The target is a pre-mRNA-splicing factor SPF27 family protein from Alkalimarinus, possibly a single domain of it.

Target sequence: MTTLHDELKSVSDAIKQQRDEINLQLHLAKGEVKDDLEDLEEKWRQLMDKMSEISQEAESAGRDILESAKELGTQIKEGYERIKAKI

Starting nanobody, numbered sequentially along the chain: QVQLQESGGGLVQPGGSLRLSCAASGFTFSNYRMRWYRQAPGEEREFVAFISSSGRRTNYADSVKGRFTISRDNGKNTLYLQMNSLKPEDTAVYFCVAILGFEIESWGQGTQVTVSS

Here is the predicted structure of the unmutated complex.
């Protein structure tokens, strides 16, 4: 499943730069922005869990995990774009 | 120091319900986001549910979505997990976890939930 893991890592790497940039401001966030950042941190945790899981699965199950992870990655990316527009 | 104490666990039949509580002290509860985790014998800890510090955002593991509801009362410094339609696979020790920033801050001692006919 190395190839599927590499695809998922590519998804997570594309998000990581946005996450690192915004996380410098997490402790200053208030109200709805703080809630949004906390939600995105939980989705990031879920994405990291999927990366670990995909390494341990057969190809067909690994493909399902990858597709779920891509959907989650899109939600995270869109979430960070919305936060950037508010700050 | 952060202190968390779970309660409300017990033995229940399949299809039944339980409400877990997690009493928090030693910190400003409303600043912390919270999670429930569970651990069955011989298994790794498993994420169950998340709630943001304000209570406005929640997430659930797929295995419990639609059956479990996480909530919090920041006025009472208490986290809750309402568990409905319980199944034998929900049998585990349930832990509440308080988180500030990027790292897990503190874990409770756990409360046993057993679902058996």
């Amino acid at each position: 499943m190395t190839t599927l893991h590499d695809e998922l890592k590519s998804v997570s790497d594309a998000i990581k730069q946005q996450r690192d940039e915004i996380n410098l401001q997490l402790h200053l966030a208030k109200g709805e922005v703080k809630d949004d950042l906390e939600d995105l941190e939980e989705k990031w945790r879920q994405l990291m869990d999927k990366m670990s899981e995909i390494s341990q699965e057969a190809e067909s199950a690994g493909r399902d995990i990858l597709e779920s992870a891509k959907e989650l990655g899109t939600q995270i990316k869109e979430g960070y774009e919305r936060i950037k527009a508010k700050i | 120091q952060v202190q968390l104490q779970e309660s409300g666990g017990g033995l229940v039949q399949p299809g039944g319900s339980l409400r877990l509580s997690c009493a928090a002290s030693g910190f400003t509860f409303s600043n912390y986001r919270m999670r429930w985790y569970r651990q069955a014998p011989g298994e790794e800890r498993e994420f169950v549910a998340f709630i943001s510090s304000s209570g406005r955002r929640t997430n659930y593991a797929d295995s419990v979505k639609g059956r479990f509801t996480i909530s919090r009362d920041n006025g009472k410094n208490t986290l809750y997990l309402q568990m409905n339609s319980l199944k034998p696979e929900d049998t585990a020790v349930y832990f509440c976890v308080a988180i500030l920033g990027f790292e897990i801050e503190s874990w409770g001692q756990g409360t046993q939930v057993t679902v058996s006919s």

All structures and binding outcomes here are computed predictions, not measurements.

## Positions 33, 50 and 57

What does R33F/F50L/R57K do to the nanobody? Its Arg33 (CDR1) rests against target Glu38, while in CDR2, Phe50 meets target Glu42 and Arg57 salt-bridges target Asp36. The mutant is a poorer predicted binder than the parent sequence, the best design so far. It finds no reliable pose, and no single swap can be blamed.

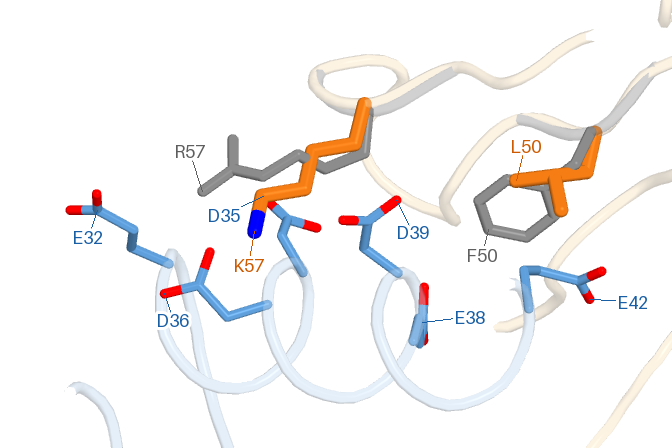
R57K and F50L overlaid on the parent pose near target Asp36 and Glu42, with old side chains gray, new ones orange and target residues blue. In every panel, a dashed line is a polar contact in that particular model; some don't hold up in repeat predictions, and the text doesn't count them.

## Positions 33, 56 and 57

How does R33N/R56H/R57Q fare? The binder's Arg33 touches target Glu38, and Arg56 and Arg57 pair with target Asp35 and Asp36. The mutant underperforms in silico. Its placement is uncertain, plausibly because it sheds positive charge opposite an acidic surface.

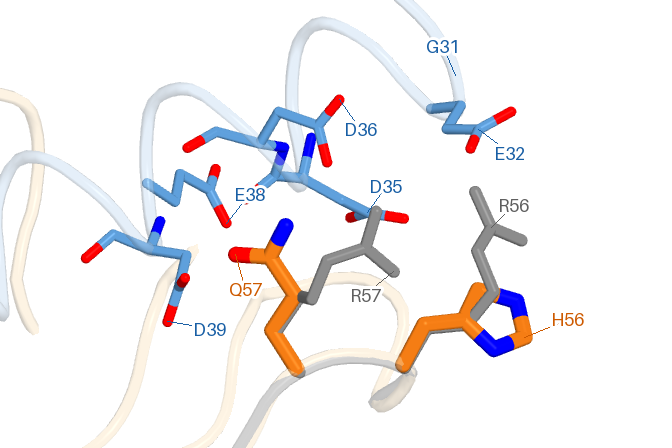
R57Q and R56H overlaid on the parent pose near target Asp35 and Asp36.

## Positions 31, 56 and 57

What follows from N31D/R56G/R57T? Binder Asn31 in CDR1 grazes target Lys34, and the two arginines hold target Asp35 and Asp36. These swaps are predicted to diminish binding. No dependable pose emerges, and neither glycine nor threonine can form the arginines' salt bridges.

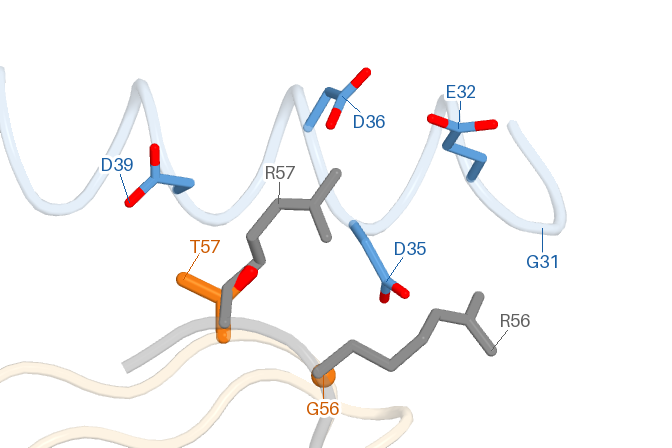
R57T and R56G beside target Asp35, Asp36 and Asp39.

## Positions 31, 54 and 57

And N31Y/S54P/R57K? Binder Asn31 brushes target Lys34, Ser54 in CDR2 hydrogen-bonds to target Asp35, and Arg57 pairs with target Asp36. The result is a poorer predicted binder with no settled position. Proline may distort the loop, though its effect is not isolated.

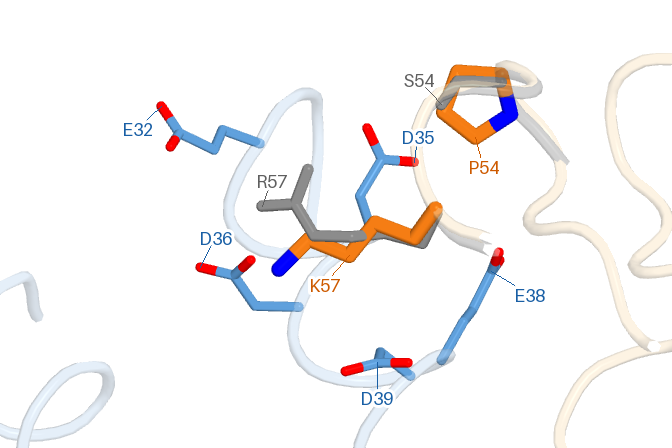
R57K and S54P overlaid on the parent pose near target Asp35 and Asp36.

## Position 56

What does R56N do alone? Binder Arg56 lies against target Asp35 and forms a salt bridge with it. The swap is predicted to diminish binding. The docking becomes uncertain, suggesting that a short, neutral amide cannot replace arginine's reach and charge.

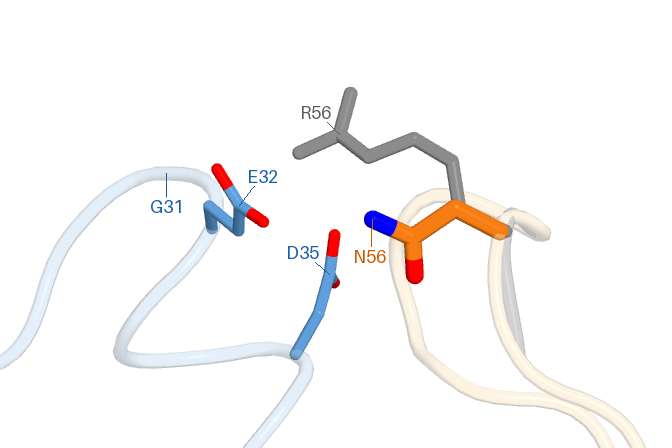
R56N overlaid on the parent pose near target Glu32 and Asp35.

## Positions 33, 35 and 53

Where does R33Y/R35S/S53D lead? Binder Arg33 touches target Glu38, which Ser53 in CDR2 hydrogen-bonds through backbone and side chain. Binder Arg35 in CDR1 salt-bridges target Glu42, close to the like-charged target Arg45. In silico, the mutant underperforms and lacks a clear pose. The new aspartate may repel target Glu38, and serine cannot keep the salt bridge.

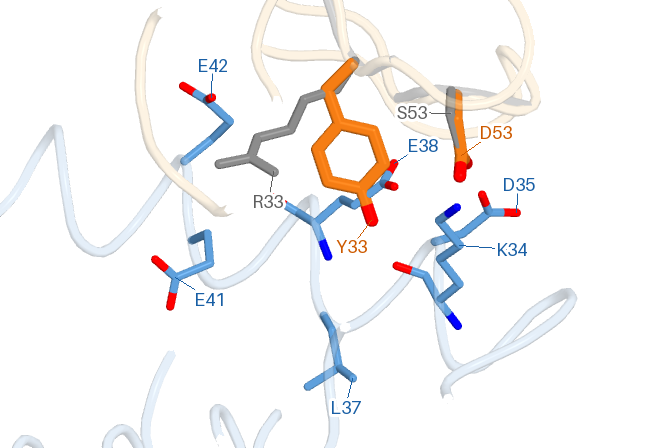
R33Y and S53D overlaid on the parent pose near target Glu38 and Glu41.

## Positions 59, 101 and 102

What about N59Y/G101Y/F102H? Binder Asn59 in CDR2 hydrogen-bonds to target Asp39. In CDR3, Gly101 makes no lasting contact and Phe102 leans on target Asn23 and Glu41. This mutant is a better predicted binder and becomes the parent sequence.

Tyr59 keeps the hydrogen bond and adds contact with target Glu42 and Lys43. Tyr101 reaches target Leu26 and His27, and His102 hydrogen-bonds to target Glu41. Both added surface and polar pairing may contribute.

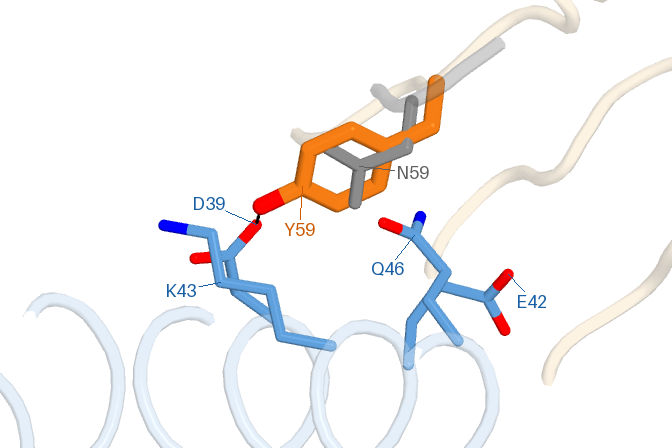
N59Y beside target Asp39, Glu42 and Lys43.

## Positions 33, 53 and 54

How does R33K/S53T/S54N compare? Binder Arg33 and Ser53 meet target Glu38, and Ser54 hydrogen-bonds to target Asp35. The mutant is a far poorer predicted binder, with no trustworthy pose. The swaps are chemically mild, but bulkier residues at 53 and 54 may crowd the loop.

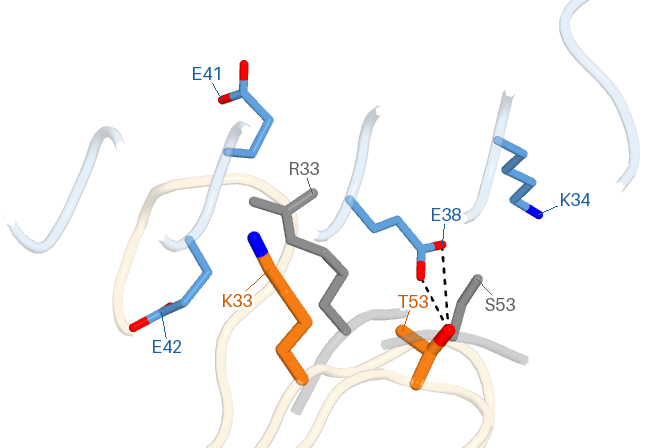
R33K and S53T beside target Lys34 and Glu38.

## Position 54

What happens with S54G alone? Binder Ser54 makes a hydrogen bond to target Asp35. Predicted binding diminishes sharply, and the pose becomes unreliable. Losing the hydroxyl or loosening the loop may matter in this particular sequence.

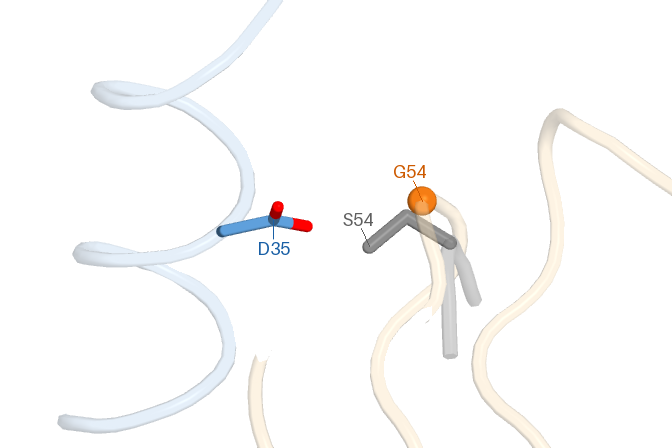
S54G beside target Asp35.

## Positions 35, 53 and 101

What comes of R35N/S53D/Y101Q? Binder Arg35 pairs with target Glu42, Ser53 bonds to target Glu38, and Tyr101 covers target Leu26 and His27. The mutant underperforms badly in silico and has no firm placement. Again, removing a positive charge while adding a negative one probably suits this acidic helix poorly.

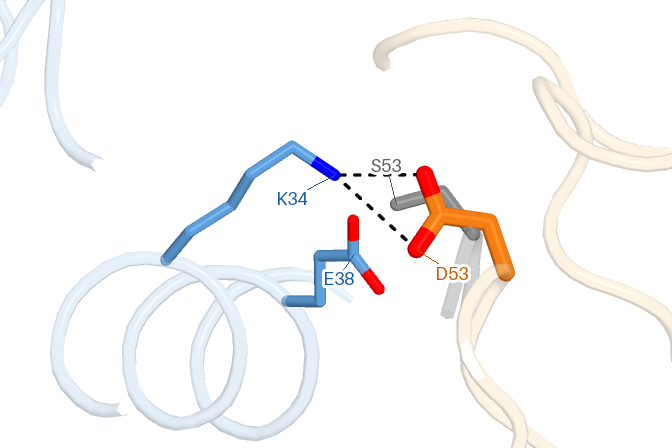
S53D beside target Lys34 and Glu38.

## Position 101

Does Y101H make a difference? Binder Tyr101 sits against target Leu26 and His27. Predicted binding is essentially unchanged, so the parent sequence keeps tyrosine. Histidine only skims target Leu26 and Glu41, suggesting that the tyrosine's snug contact is not essential.

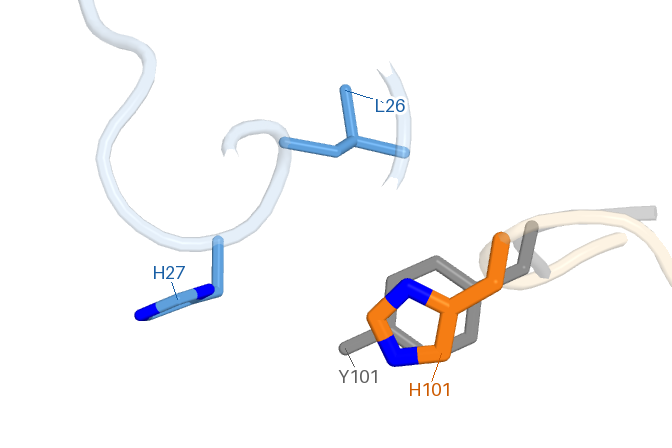
Y101H beside target Leu26 and His27.

## Position 33

What is the effect of R33N by itself? Binder Arg33 lies along target Glu38 without forming a salt bridge. The swap is predicted to diminish binding greatly, leaving no convincing pose. Asparagine may be too short to cover that glutamate.

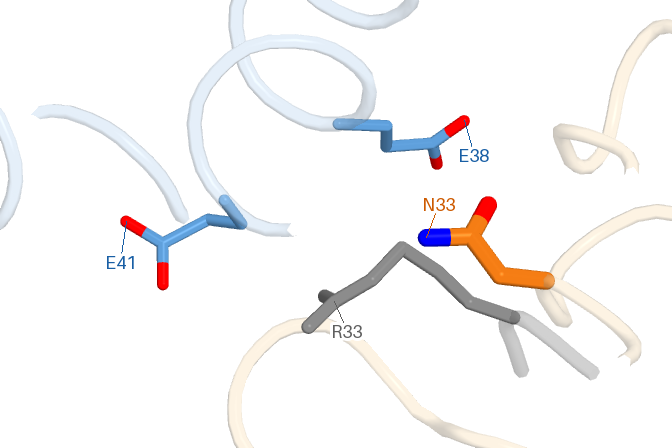
R33N beside target Glu38 and Glu41.

## Positions 50, 57 and 59

How does F50I/R57Y/Y59L turn out? Binder Phe50 touches target Glu42, Arg57 salt-bridges target Asp36, and Tyr59 bonds to target Asp39 while contacting Glu42 and Lys43. The mutant is a much poorer predicted binder. Its position is unresolved, perhaps because a salt bridge, a hydrogen bond and the ring at 50 go at once.

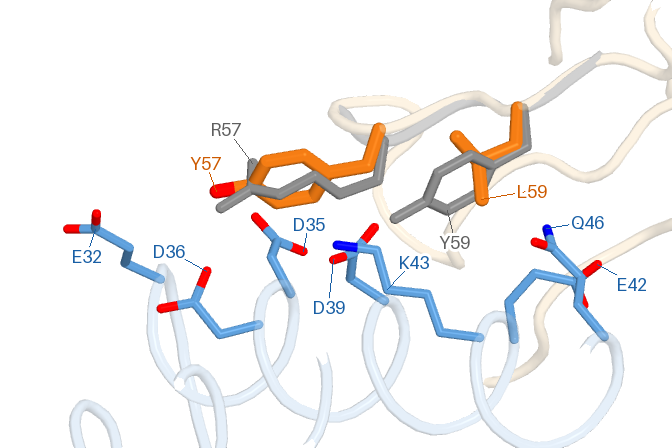
Y59L and R57Y overlaid on the parent pose near target Asp36, Asp39 and Glu42.

## Position 33 again

What does R33F do on its own? Binder Arg33 still rests on target Glu38. The swap is predicted to boost binding greatly, and this mutant becomes the parent sequence.

Phe33 lies against both target Glu38 and Glu41, probably covering their hydrocarbon stems, so shape seems to matter more than charge here. Elsewhere, binder Asn31 gains a backbone hydrogen bond to target Lys34, Phe50 reaches target Glu38, and Arg57 salt-bridges target Asp39, though His102 loses its bond to target Glu41. The first mutant also carried R33F, so its companion swaps or its different background may have masked the benefit.

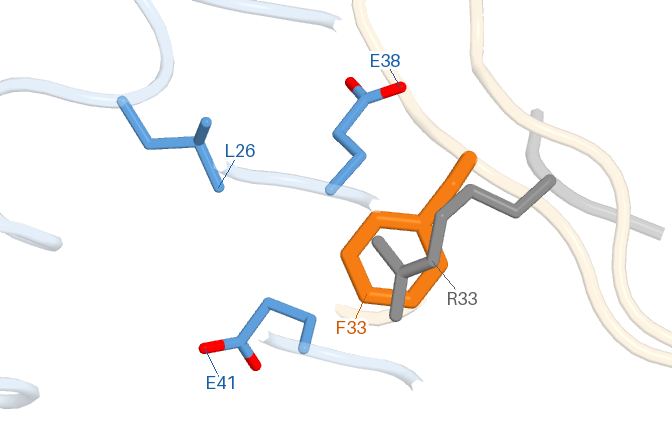
R33F beside target Leu26, Glu38 and Glu41.

## Positions 53, 56 and 57

What results from S53Q/R56S/R57Q? Binder Ser53 bonds to target Glu38, Arg56 pairs with target Asp35, and Arg57 with target Asp36 and Asp39. In silico the mutant underperforms by a wide margin, without a credible pose. Neutralizing both arginines is a likely cause, though the larger glutamine at 53 may contribute.

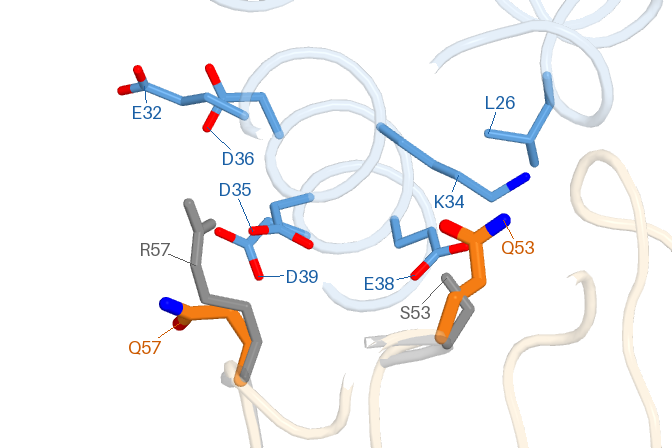
R57Q and S53Q overlaid on the parent pose near target Asp36, Glu38 and Asp39.

## Positions 31, 54 and 59

How does N31D/S54G/Y59N perform? The backbone of binder Asn31 bonds to target Lys34, Ser54 bonds to target Asp35, and Tyr59 now rests on target Glu42. The mutant outperforms the parent sequence in silico and takes its place.

Asp31 keeps the backbone bond, Gly54 bonds to target Asp35 through its backbone, and the restored Asn59 hydrogen-bonds to target Glu42. Binder Ser52 also gains a bond to target Asp35, and Phe50 reaches target Asp39. Ser52 may compensate for the missing hydroxyl, which could explain why S54G is tolerated here but was not earlier. No swap can take sole credit.

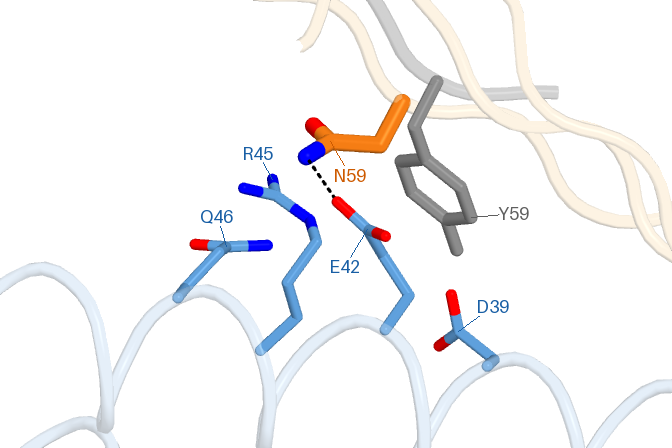
Y59N beside target Asp39, Glu42 and Arg45.

## Position 102

What if H102F restores the original residue? Binder His102 now hydrogen-bonds to target Arg19, Asn23 and Glu41. The swap yields a far poorer predicted binder with no assured pose. Phenylalanine offers a ring but cannot make those bonds, on which this design probably relies.

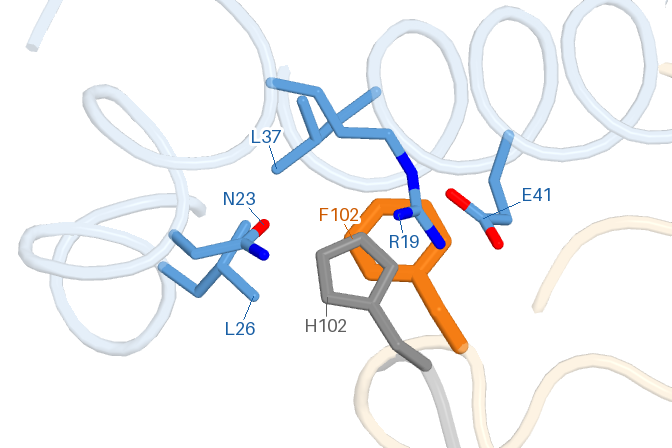
H102F overlaid on the parent pose near target Arg19, Asn23 and Glu41.

## Positions 50, 53 and 54

Where does F50Y/S53D/G54N leave the design? Binder Phe50 spans target Glu38, Asp39 and Glu42, Ser53 bonds to target Glu38, and Gly54 to target Asp35. The swaps are predicted to diminish binding steeply, and the pose is uncertain. Charge repulsion from Asp53 is again plausible, although it is never tested alone.

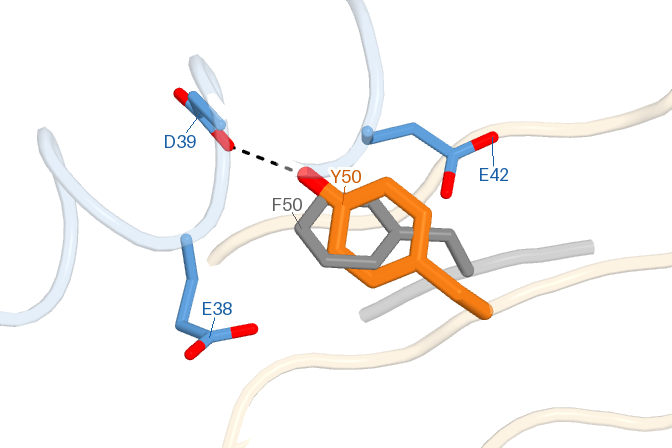
F50Y beside target Glu38, Asp39 and Glu42.

## Positions 31, 59 and 101

What does D31H/N59E/Y101W bring? Binder Asp31 bonds through its backbone to target Lys34, Asn59 bonds to target Glu42, and Tyr101 touches target Leu26. This mutant underperforms heavily in silico, with no well-defined placement. Glu59 may repel target Glu42, or tryptophan may be too bulky.

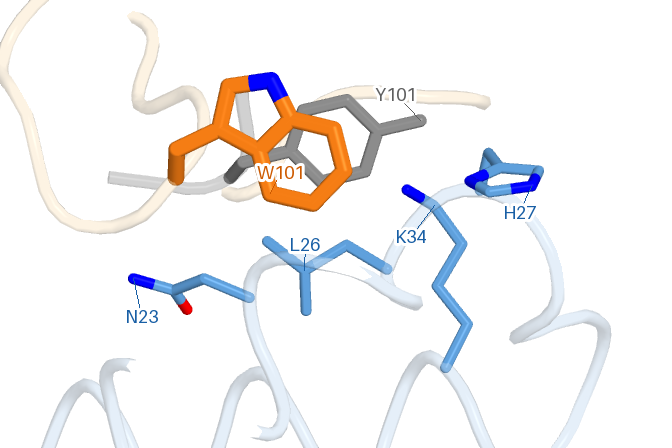
Y101W overlaid on the parent pose near target Leu26 and His27.

## What this target wants

The best design carries N31D/R33F/S54G/G101Y/F102H. It is a far better predicted binder than the start, with a moderately confident interface.

Final sequence: QVQLQESGGGLVQPGGSLRLSCAASGFTFSDYFMRWYRQAPGEEREFVAFISSGGRRTNYADSVKGRFTISRDNGKNTLYLQMNSLKPEDTAVYFCVAILYHEIESWGQGTQVTVSS

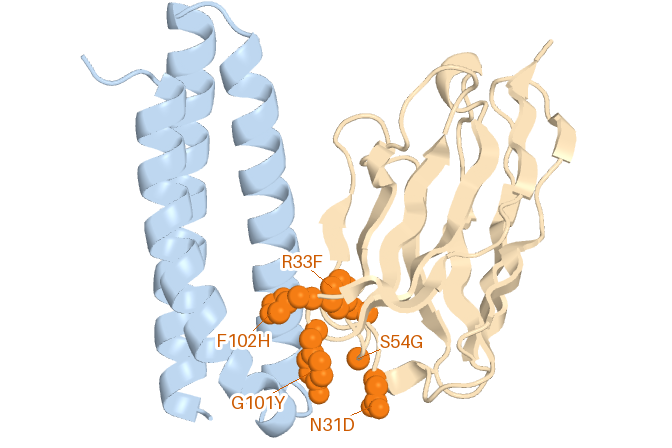
The final complex, with the target pale blue, the binder pale orange and side chains that differ from the start as orange spheres.

The predictions favor an aromatic ring at binder position 33 over target Glu38 and Glu41, with Phe50 alongside, and histidine at 102 bonding to target Arg19, Asn23 and Glu41. They favor keeping binder Arg56 near target Glu32 and Asp35, Arg57 against target Asp36 and Asp39, and Arg35 against target Glu42, though only Arg56 is tested alone.

Small binder residues at 52 to 54 suit hydrogen bonding to target Asp35 and Glu38, with glycine at 54 depending on context. Binder position 59 accommodates asparagine or tyrosine, and 101 tyrosine or histidine. The predictions argue against stripping the CDR2 arginines, putting asparagine at 33 or returning phenylalanine to 102. On evidence from combined swaps only, they also discourage acidic residues at 53 and 59, which face the target's own carboxylates.